Client: The target is an Fe-S metabolism associated domain-containing protein from Verrucomicrobiota.

Target sequence: MNLDTRLQALTDDLAPIDDLQERLSLVVDRARRCPPLPAETRVDAHRVLGCISAVWLTAELRDGRLHFHADADSPLVRGLVVFLADFFNDRPPAEIAASETDPLAALDLLKNLSPTRRNGLTAVRQRIRALALALA

Starting nanobody, numbered sequentially along the chain: QVQLQESGGGLVQAGGSLRLSCAASGFTFPIPSMGWYRQAPGKEREFVAAISYGGRANYADSVKGRFTISRDNAKNTVYLQMNSLKPEDTAVYYCAAREFRGFDSPTYWGQGTQVTVSS

The two are predicted to dock like this:
């Protein structure tokens, strides 16, 4: 399923949930069900620059498709970065690198965040593109 | 194993009430919306009601004012209170859910529970 079709599927899943706080609670709860990044990979080399709170992002290529793994100290930020990473997972690097989609913005998940948090999440989105370009 | 288990169906006189339950188990991720559908013999399955993660309900026009959907997220269970039942409500009632996994999560269906409304 390509990234545009994924965004439409997520848009359809969230359509009955028009309250932003309900959407964020769902995203945070989803991330609690995901395993944390192993401690040995929560290192400075994997830190996303431009985020005030600690955010880590790794990428690996398996069978010609990228797999991102994200973590963060703050539960809200962790919810958002895990969701963002999962959106791009299991796609070819060239598709990810060519995409202009920010699924957090497109699903209205950034609207009530502080400018600092929005900037940090934009930095994570840009790091995903950079990693895809490097591994393409 | 993901499972949806309906209960609470049965035979009831017109004007009566029934309460259906659907317990969800084996889901890894939260469920954004849980719903009830029904299928009468020879007809296509039709939407009855759905309730969001935060408790916002939607109803088919044919059941508005008579049916109430509610949800217990701690138990992953959805309920359908059916009042003022009519013979036209006779159907197998199915619970449906999809987890918030992302973009290729299947819709899971229960086995169904029979509701029969006699005149």
């Amino acid at each position: 399923m390509n990234l545009d079709t994924r965004l439409q599927a997520l848009t359809d899943d969230l359509a009955p949930i028009d309250d932003l706080q309900e959407r964020l609670s769902l995203v945070v709860d989803r991330a609690r069900r995901c395993p944390p990044l192993p401690a040995e990979t929560r290192v400075d080399a994997h830190r996303v620059l431009g985020c005030i709170s600690a955010v880590w992002l790794t990428a690996e290529l398996r069978d010609g498709r990228l797999h991102f793994h994200a973590d963060a100290d703050s539960p809200l930020v962790r919810g958002l970065v895990v969701f963002l990473a999962d959106f791009f997972n299991d796609r070819p690097p060239a598709e990810i690198a060519a995409s202009e989609t920010d699924p957090l913005a497109a699903l209205d998940l950034l609207k009530n965040l502080s400018p600092t948090r929005r900037n940090g999440l934009t930095a994570v989105r840009q790091r995903i593109r950079a990693l895809a370009l490097a591994l393409a | 194993q993901v499972q949806l288990q309906e209960s609470g169906g049965g035979l009831v006189q017109a004007g009566g009430s029934l309460r259906l339950s659907c317990a969800a188990s084996g889901f890894t991720f939260p469920i954004p919306s849980m719903g009830w559908y029904r299928q009468a013999p020879g007809k296509e399955r039709e939407f009855v009601a759905a309730i969001s993660y935060g408790g916002r309900a939607n109803y088919a026009d044919s059941v508005k004012g008579r049916f109430t959907i509610s949800r217990d997220n701690a138990k992953n269970t959805v309920y359908l209170q059916m009042n003022s039942l009519k013979p036209e409500d006779t159907a197998v009632y199915y619970c449906a859910a999809r987890e918030f996994r992302g973009f290729d999560s299947p819709t899971y269906w229960g086995q169904g529970t029979q509701v029969t409304v006699s005149s």

Consultant: The structures and binding outcomes here are all computed predictions, not measurements.

Client: What does T28W, in the nanobody's CDR1, do to the starting design?

Consultant: Predicted affinity decreases. T28 makes a backbone hydrogen bond to the target's R33. Tryptophan keeps that bond and lays its ring against R33, but the nanobody's P30 loses its own contact with that arginine. The bulky ring may be displacing a neighbour's interaction more than adding a useful one. The starting design remains our reference for comparison.

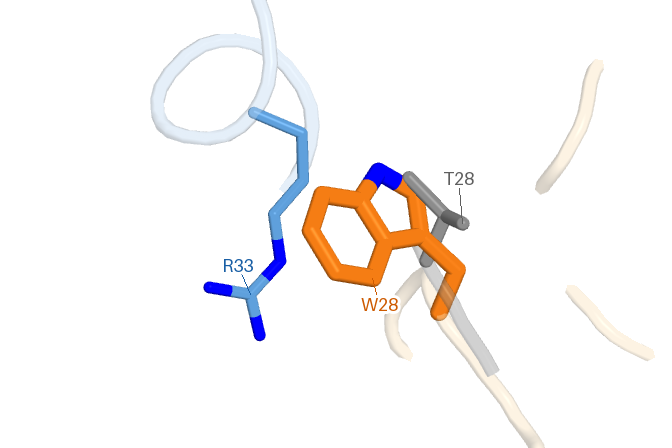
T28W beside target R33, with the old side chain in gray, the new one in orange and the target in blue. Throughout, dashed lines are the polar contacts of just the one model drawn; the discussion ignores those that don't recur across predictions.

Client: What about P30L+Y53H, in CDR1 and CDR2?

Consultant: That design is predicted to bind much more weakly. P30 rests against the target's L26, D29, R30 and R33. Leucine keeps L26 and D29 and adds a backbone hydrogen bond to D29, but gives up the arginines. Histidine retains Y53's backbone hydrogen bond to target E22, yet loses the tyrosine's packing against L26 and D29 and its hydrogen bond to D29. Both loops lose contact with the same stretch of the target, so either mutation could be responsible. Neither is kept.

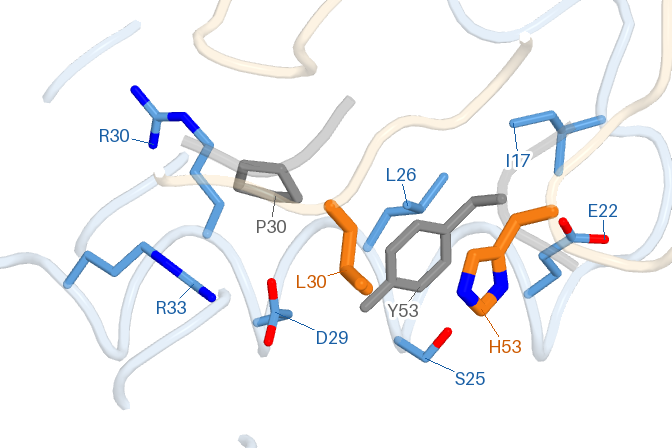
P30L+Y53H, with target residues including E22, L26, D29, R30 and R33.

Client: How does G102S in CDR3 fare?

Consultant: Predicted affinity is essentially unchanged. The glycine only grazes the target's L10, and serine finds no lasting partner. A small polar side chain seems to be tolerated here without contributing anything, so the reference keeps G102.

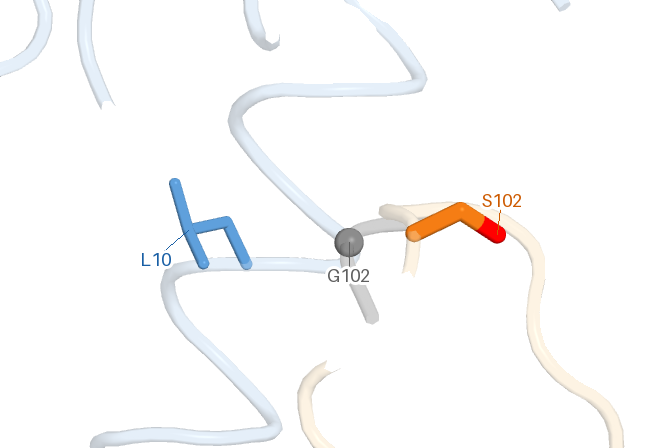
G102S, shown with target L10.

Client: And P32I+G54S?

Consultant: This design is predicted to bind more tightly. In CDR1, P32 touches the target's L26, while isoleucine reaches D13 and I17 as well. A branched hydrocarbon side chain plausibly suits the nonpolar surface offered by I17 and L26. In CDR2, G54's backbone hydrogen bond to target E22 gives way to serine resting against that glutamate.

CDR3 adjusts too: the nanobody's F103 gains target L10, while its F100 loses contact with target V27 and a backbone hydrogen bond to R30. This comparison alone cannot divide the credit between the mutations. Both go into the new reference.

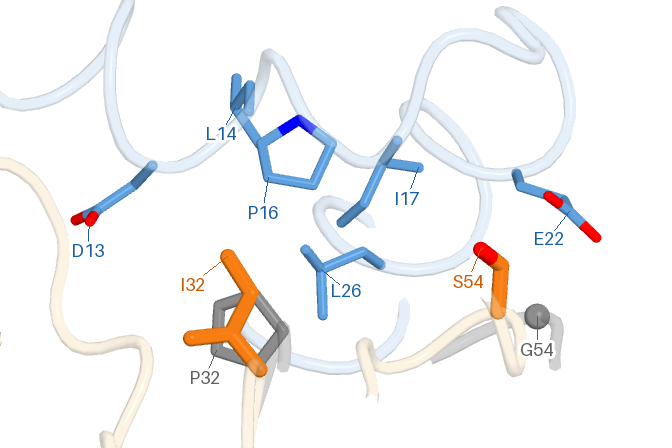
P32I+G54S, with target D13, L14, P16, I17, E22 and L26.

Client: What happens with F29W in CDR1?

Consultant: Predicted binding stays about level. Tryptophan lies against the same target residues as phenylalanine, namely R30, R33 and C34, where a helix gives way to a loop. Elsewhere, the nanobody's Y53 loses its hydrogen bond to target D29. Either aromatic ring appears able to cover this patch, with no evident advantage from the larger one. F29 stays.

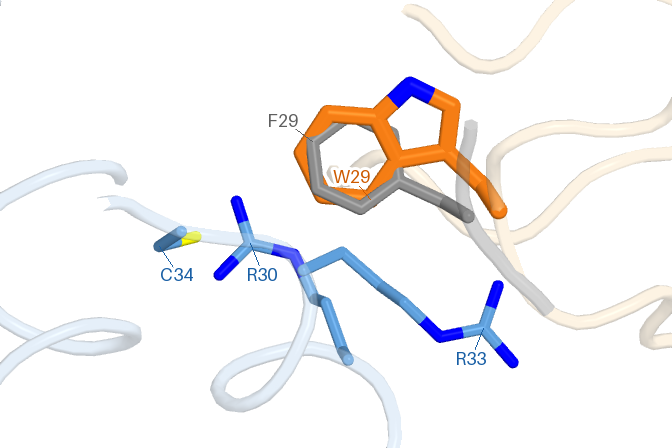
F29W beside target R30, R33 and C34.

Client: F103E puts a negative charge in CDR3. What is the result?

Consultant: The design is predicted to bind more weakly. In the reference, F103 sits against the target's M1, R6, L10 and F87. Glutamate keeps M1 and forms a salt bridge with R6, but no longer meets L10 or F87. Nearby, the nanobody's F100 and R101 pick up contacts, while its P30 loses target R33.

The likely lesson is that this patch is largely hydrophobic despite its arginine, and a charge pair does not replace what the aromatic ring covers. The reference keeps F103.

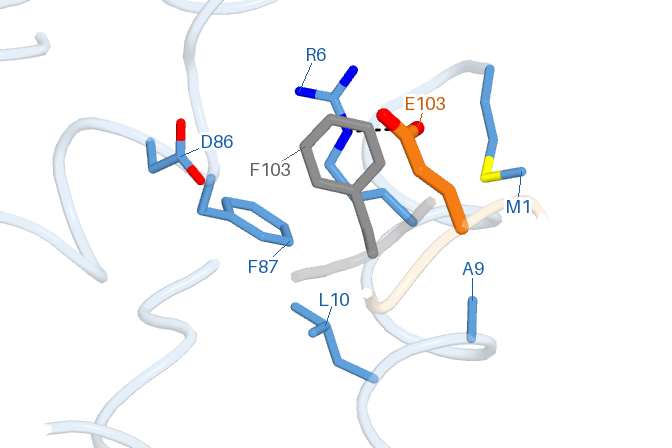
F103E, with target residues including M1, R6, L10 and F87.

Client: What do the predictions say about S54Y+G102Y?

Consultant: Predicted affinity decreases sharply. S54 touches the target's E22, whereas Y54 contacts both I17 and E22 and hydrogen bonds to the target backbone at E22 and L26. G102 lightly brushes target L10, D13 and R30, and Y102 makes no stable contact at all.

The contacts do not explain so large a drop, since position 54 appears to gain interactions. A bulky ring may strain either loop, particularly where it replaces a flexible glycine, but the two effects cannot be separated. Both mutations are dropped.

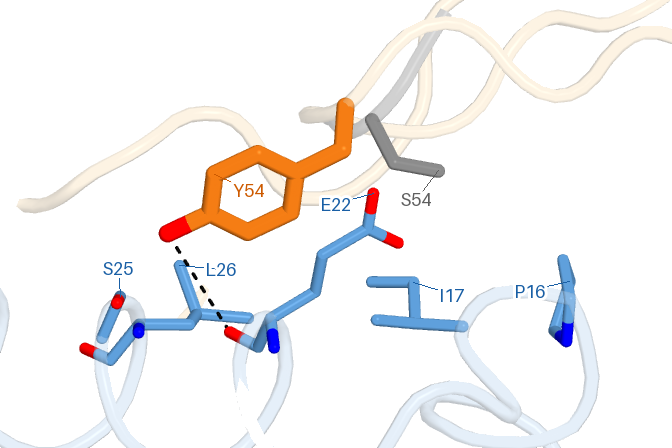
S54Y, with target P16, I17, E22, S25 and L26.

Client: How does Y53L+R98N compare with the reference?

Consultant: It is predicted to bind far more weakly. Y53 leans on the target's L26 and hydrogen bonds to D29, while leucine only skims I17, E22 and L26. In CDR3, R98 forms a salt bridge with target D13, and the shorter, neutral asparagine has no steady partner. The nanobody's F103 also loses target M1. An aromatic contact and a charge pair disappear together, and either loss could matter. The reference is unchanged.

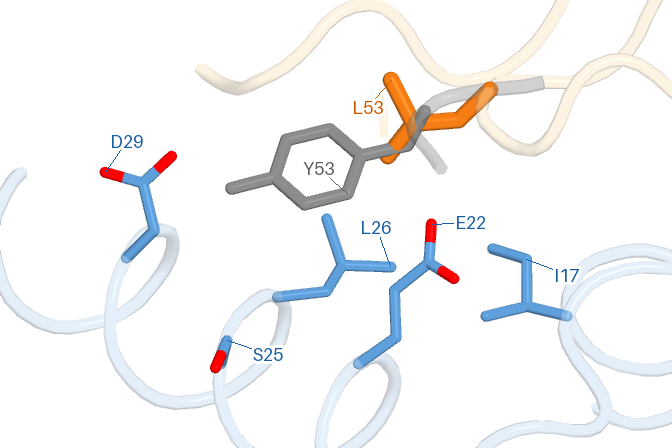
Y53L, with target I17, E22, S25, L26 and D29.

Client: What about I32P+R56K?

Consultant: There is a large decrease in predicted affinity. Proline at 32 keeps the target's I17 but loses the isoleucine's contacts with D13 and L26. In CDR2, R56 is only marginally in touch with target P16 and D18 in this reference, and lysine makes a salt bridge with D18.

Lost packing at 32 is the more natural explanation, and it agrees with the earlier gain from P32I+G54S. Still, R56K is not tested alone, so it cannot be cleared. I32 and R56 remain.

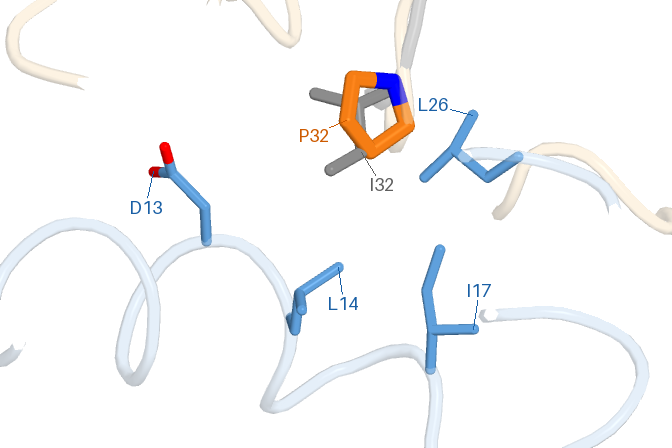
I32P, with target D13, L14, I17 and L26.

Client: What does S52I in CDR2 do?

Consultant: Predicted affinity increases. Serine makes only glancing contact with the target's P16, and isoleucine brushes both P16 and I17. These are nonpolar residues in a target loop, so a hydrocarbon side chain may suit them better than a hydroxyl. The contacts are light, however, and explain the gain only in part. S52I joins P32I+G54S in the reference.

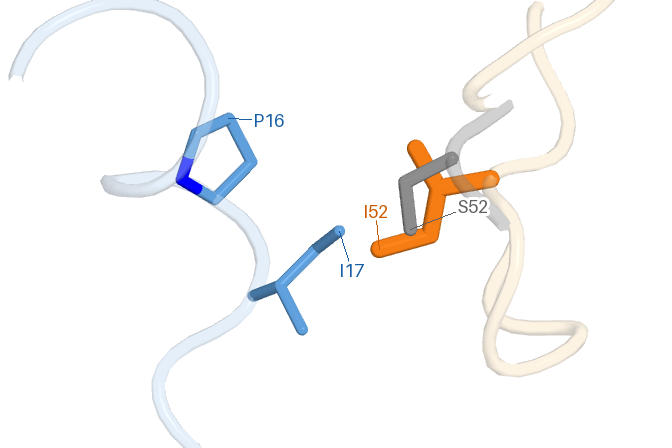
S52I beside target P16 and I17.

Client: And F29V+F100K, in CDR1 and CDR3?

Consultant: The nanobody is predicted to bind much more weakly. It can no longer be placed reliably on the target, so there are no new contacts to interpret. In the reference, F29 lies along the target's R30 and R33, and F100 nestles among L10, L14, L26, R30 and F83.

Lysine at 100 would bring a positive charge into a mostly hydrophobic pocket bordered by an arginine, and valine at 29 would cover less surface than a ring. Both are plausible costs, though their shares are unknown. Neither mutation is carried forward.

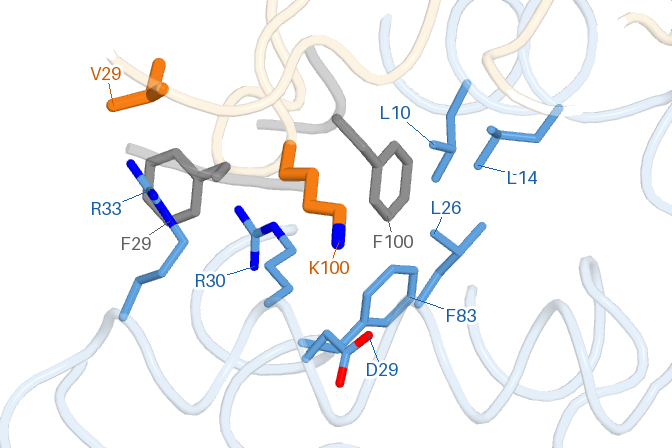
F29V+F100K, with target residues including L10, L14, L26, R30, R33 and F83.

Client: How does F100L do by itself?

Consultant: Predicted affinity decreases. Leucine still meets the target's L26, R30 and F83 and adds a backbone hydrogen bond to R30, but it loses L10 and L14. CDR1 loosens as well: T28 and F29 lose their interactions with target R33, and I32 loses L26. Being hydrophobic is apparently not enough here. The phenyl ring seems to supply the reach to span the pocket, and may help seat the neighbouring loop. F100 stays.

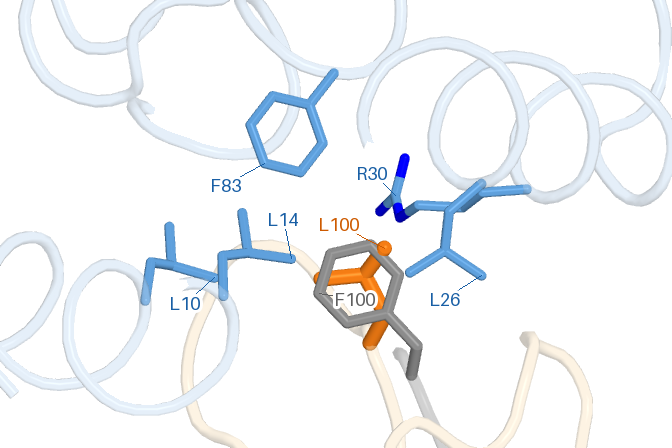
F100L, with target L10, L14, L26, R30 and F83.

Client: What is the effect of S54G, which restores the starting residue?

Consultant: The design is predicted to bind more tightly. Serine rests against the target's E22, whereas glycine hardly meets it. Elsewhere, the nanobody's R98 adds packing to its salt bridge with target D13, and its P30 loses target R33.

The local contacts do not account for the gain, although glycine may let CDR2 turn more comfortably. The result also suggests that P32I drives the earlier gain from P32I+G54S, with the caveat that position 52 now differs. The reference takes G54 and keeps I32 and I52.

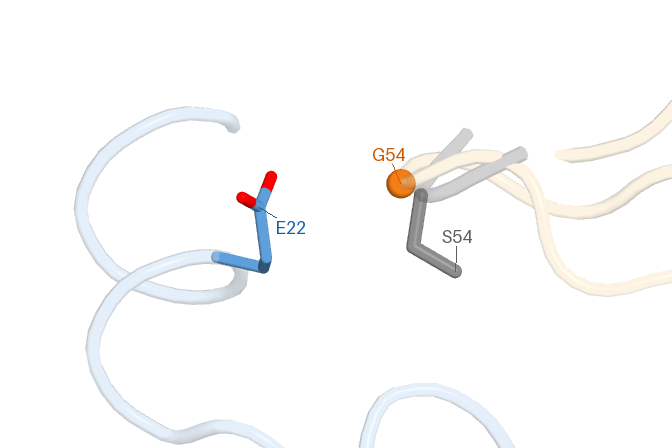
S54G beside target E22.

Client: What happens with Y53N?

Consultant: Predicted affinity decreases greatly. Y53 now lies against the target's S25 and L26, while asparagine only grazes E22 and L26. In this reference the tyrosine has no hydrogen bond to D29, so its value probably lies in the broad ring covering the helix. That fits the histidine and leucine designs, which also lose packing here, though each carries a second mutation. Y53 is retained.

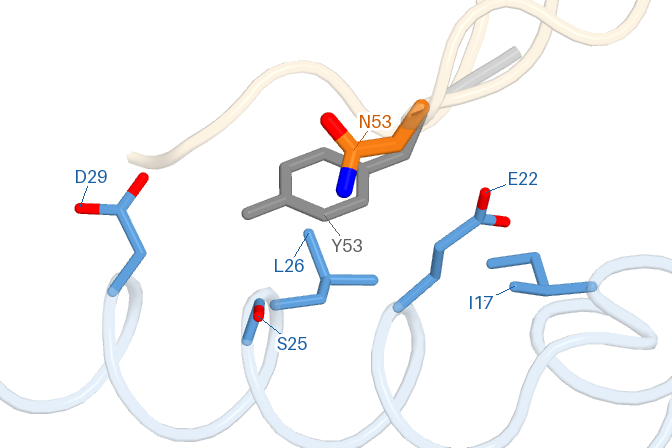
Y53N, with target I17, E22, S25, L26 and D29.

Client: And R98S?

Consultant: This design is predicted to bind far more weakly. Arginine both lies against the target's D13 and forms a salt bridge with it, and serine makes no persistent contact. Length and positive charge seem to be what this site rewards, consistent with the contact lost by asparagine earlier. Here the mutation stands alone, so the cost can be assigned to position 98. The reference keeps R98.

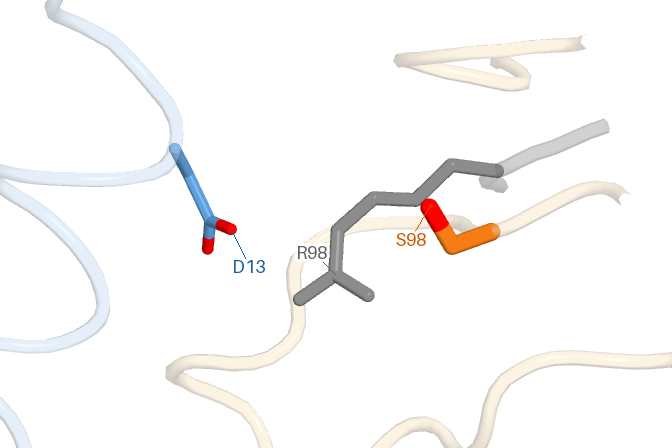
R98S, shown with target D13.

Client: Which design comes out best overall?

Consultant: The starting nanobody with P32I+S52I. It is predicted to bind much more tightly than the start, and its interface is modelled with confidence.

Its sequence is: QVQLQESGGGLVQAGGSLRLSCAASGFTFPIISMGWYRQAPGKEREFVAAIIYGGRANYADSVKGRFTISRDNAKNTVYLQMNSLKPEDTAVYYCAAREFRGFDSPTYWGQGTQVTVSS

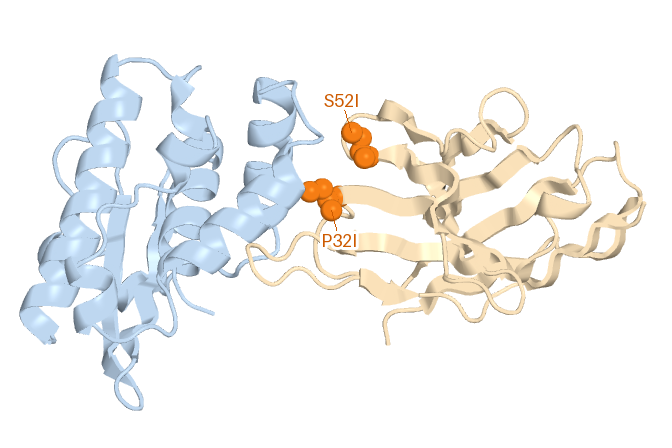
The whole final complex, with the target in pale blue, the nanobody in pale orange and the side chains changed by P32I+S52I as orange spheres.

Client: So what does this target want from a binder?

Consultant: The predictions favor broad hydrophobic coverage of its helices together with a well-placed charge pair. On the nanobody, that means phenylalanine at 100 for the pocket around target L10, L14, L26 and F83, another at 103 for the patch around M1, L10 and F87, and tyrosine at 53 against S25 and L26. Arginine at 98 supplies the long, positive partner for target D13.

Around that core, they favor isoleucine at 52 near target P16, glycine at 54 and, on less direct evidence, isoleucine at 32 against target I17 and L26. Position 29 accepts either phenylalanine or tryptophan.

They argue against shrinking the side chains at 53, 98 or 100, trading the ring at 103 for a negative charge, or putting tryptophan at 28. Tyrosines at 54 and 102 together are also best avoided. In these models, a new hydrogen bond or salt bridge does not make up for lost hydrophobic packing.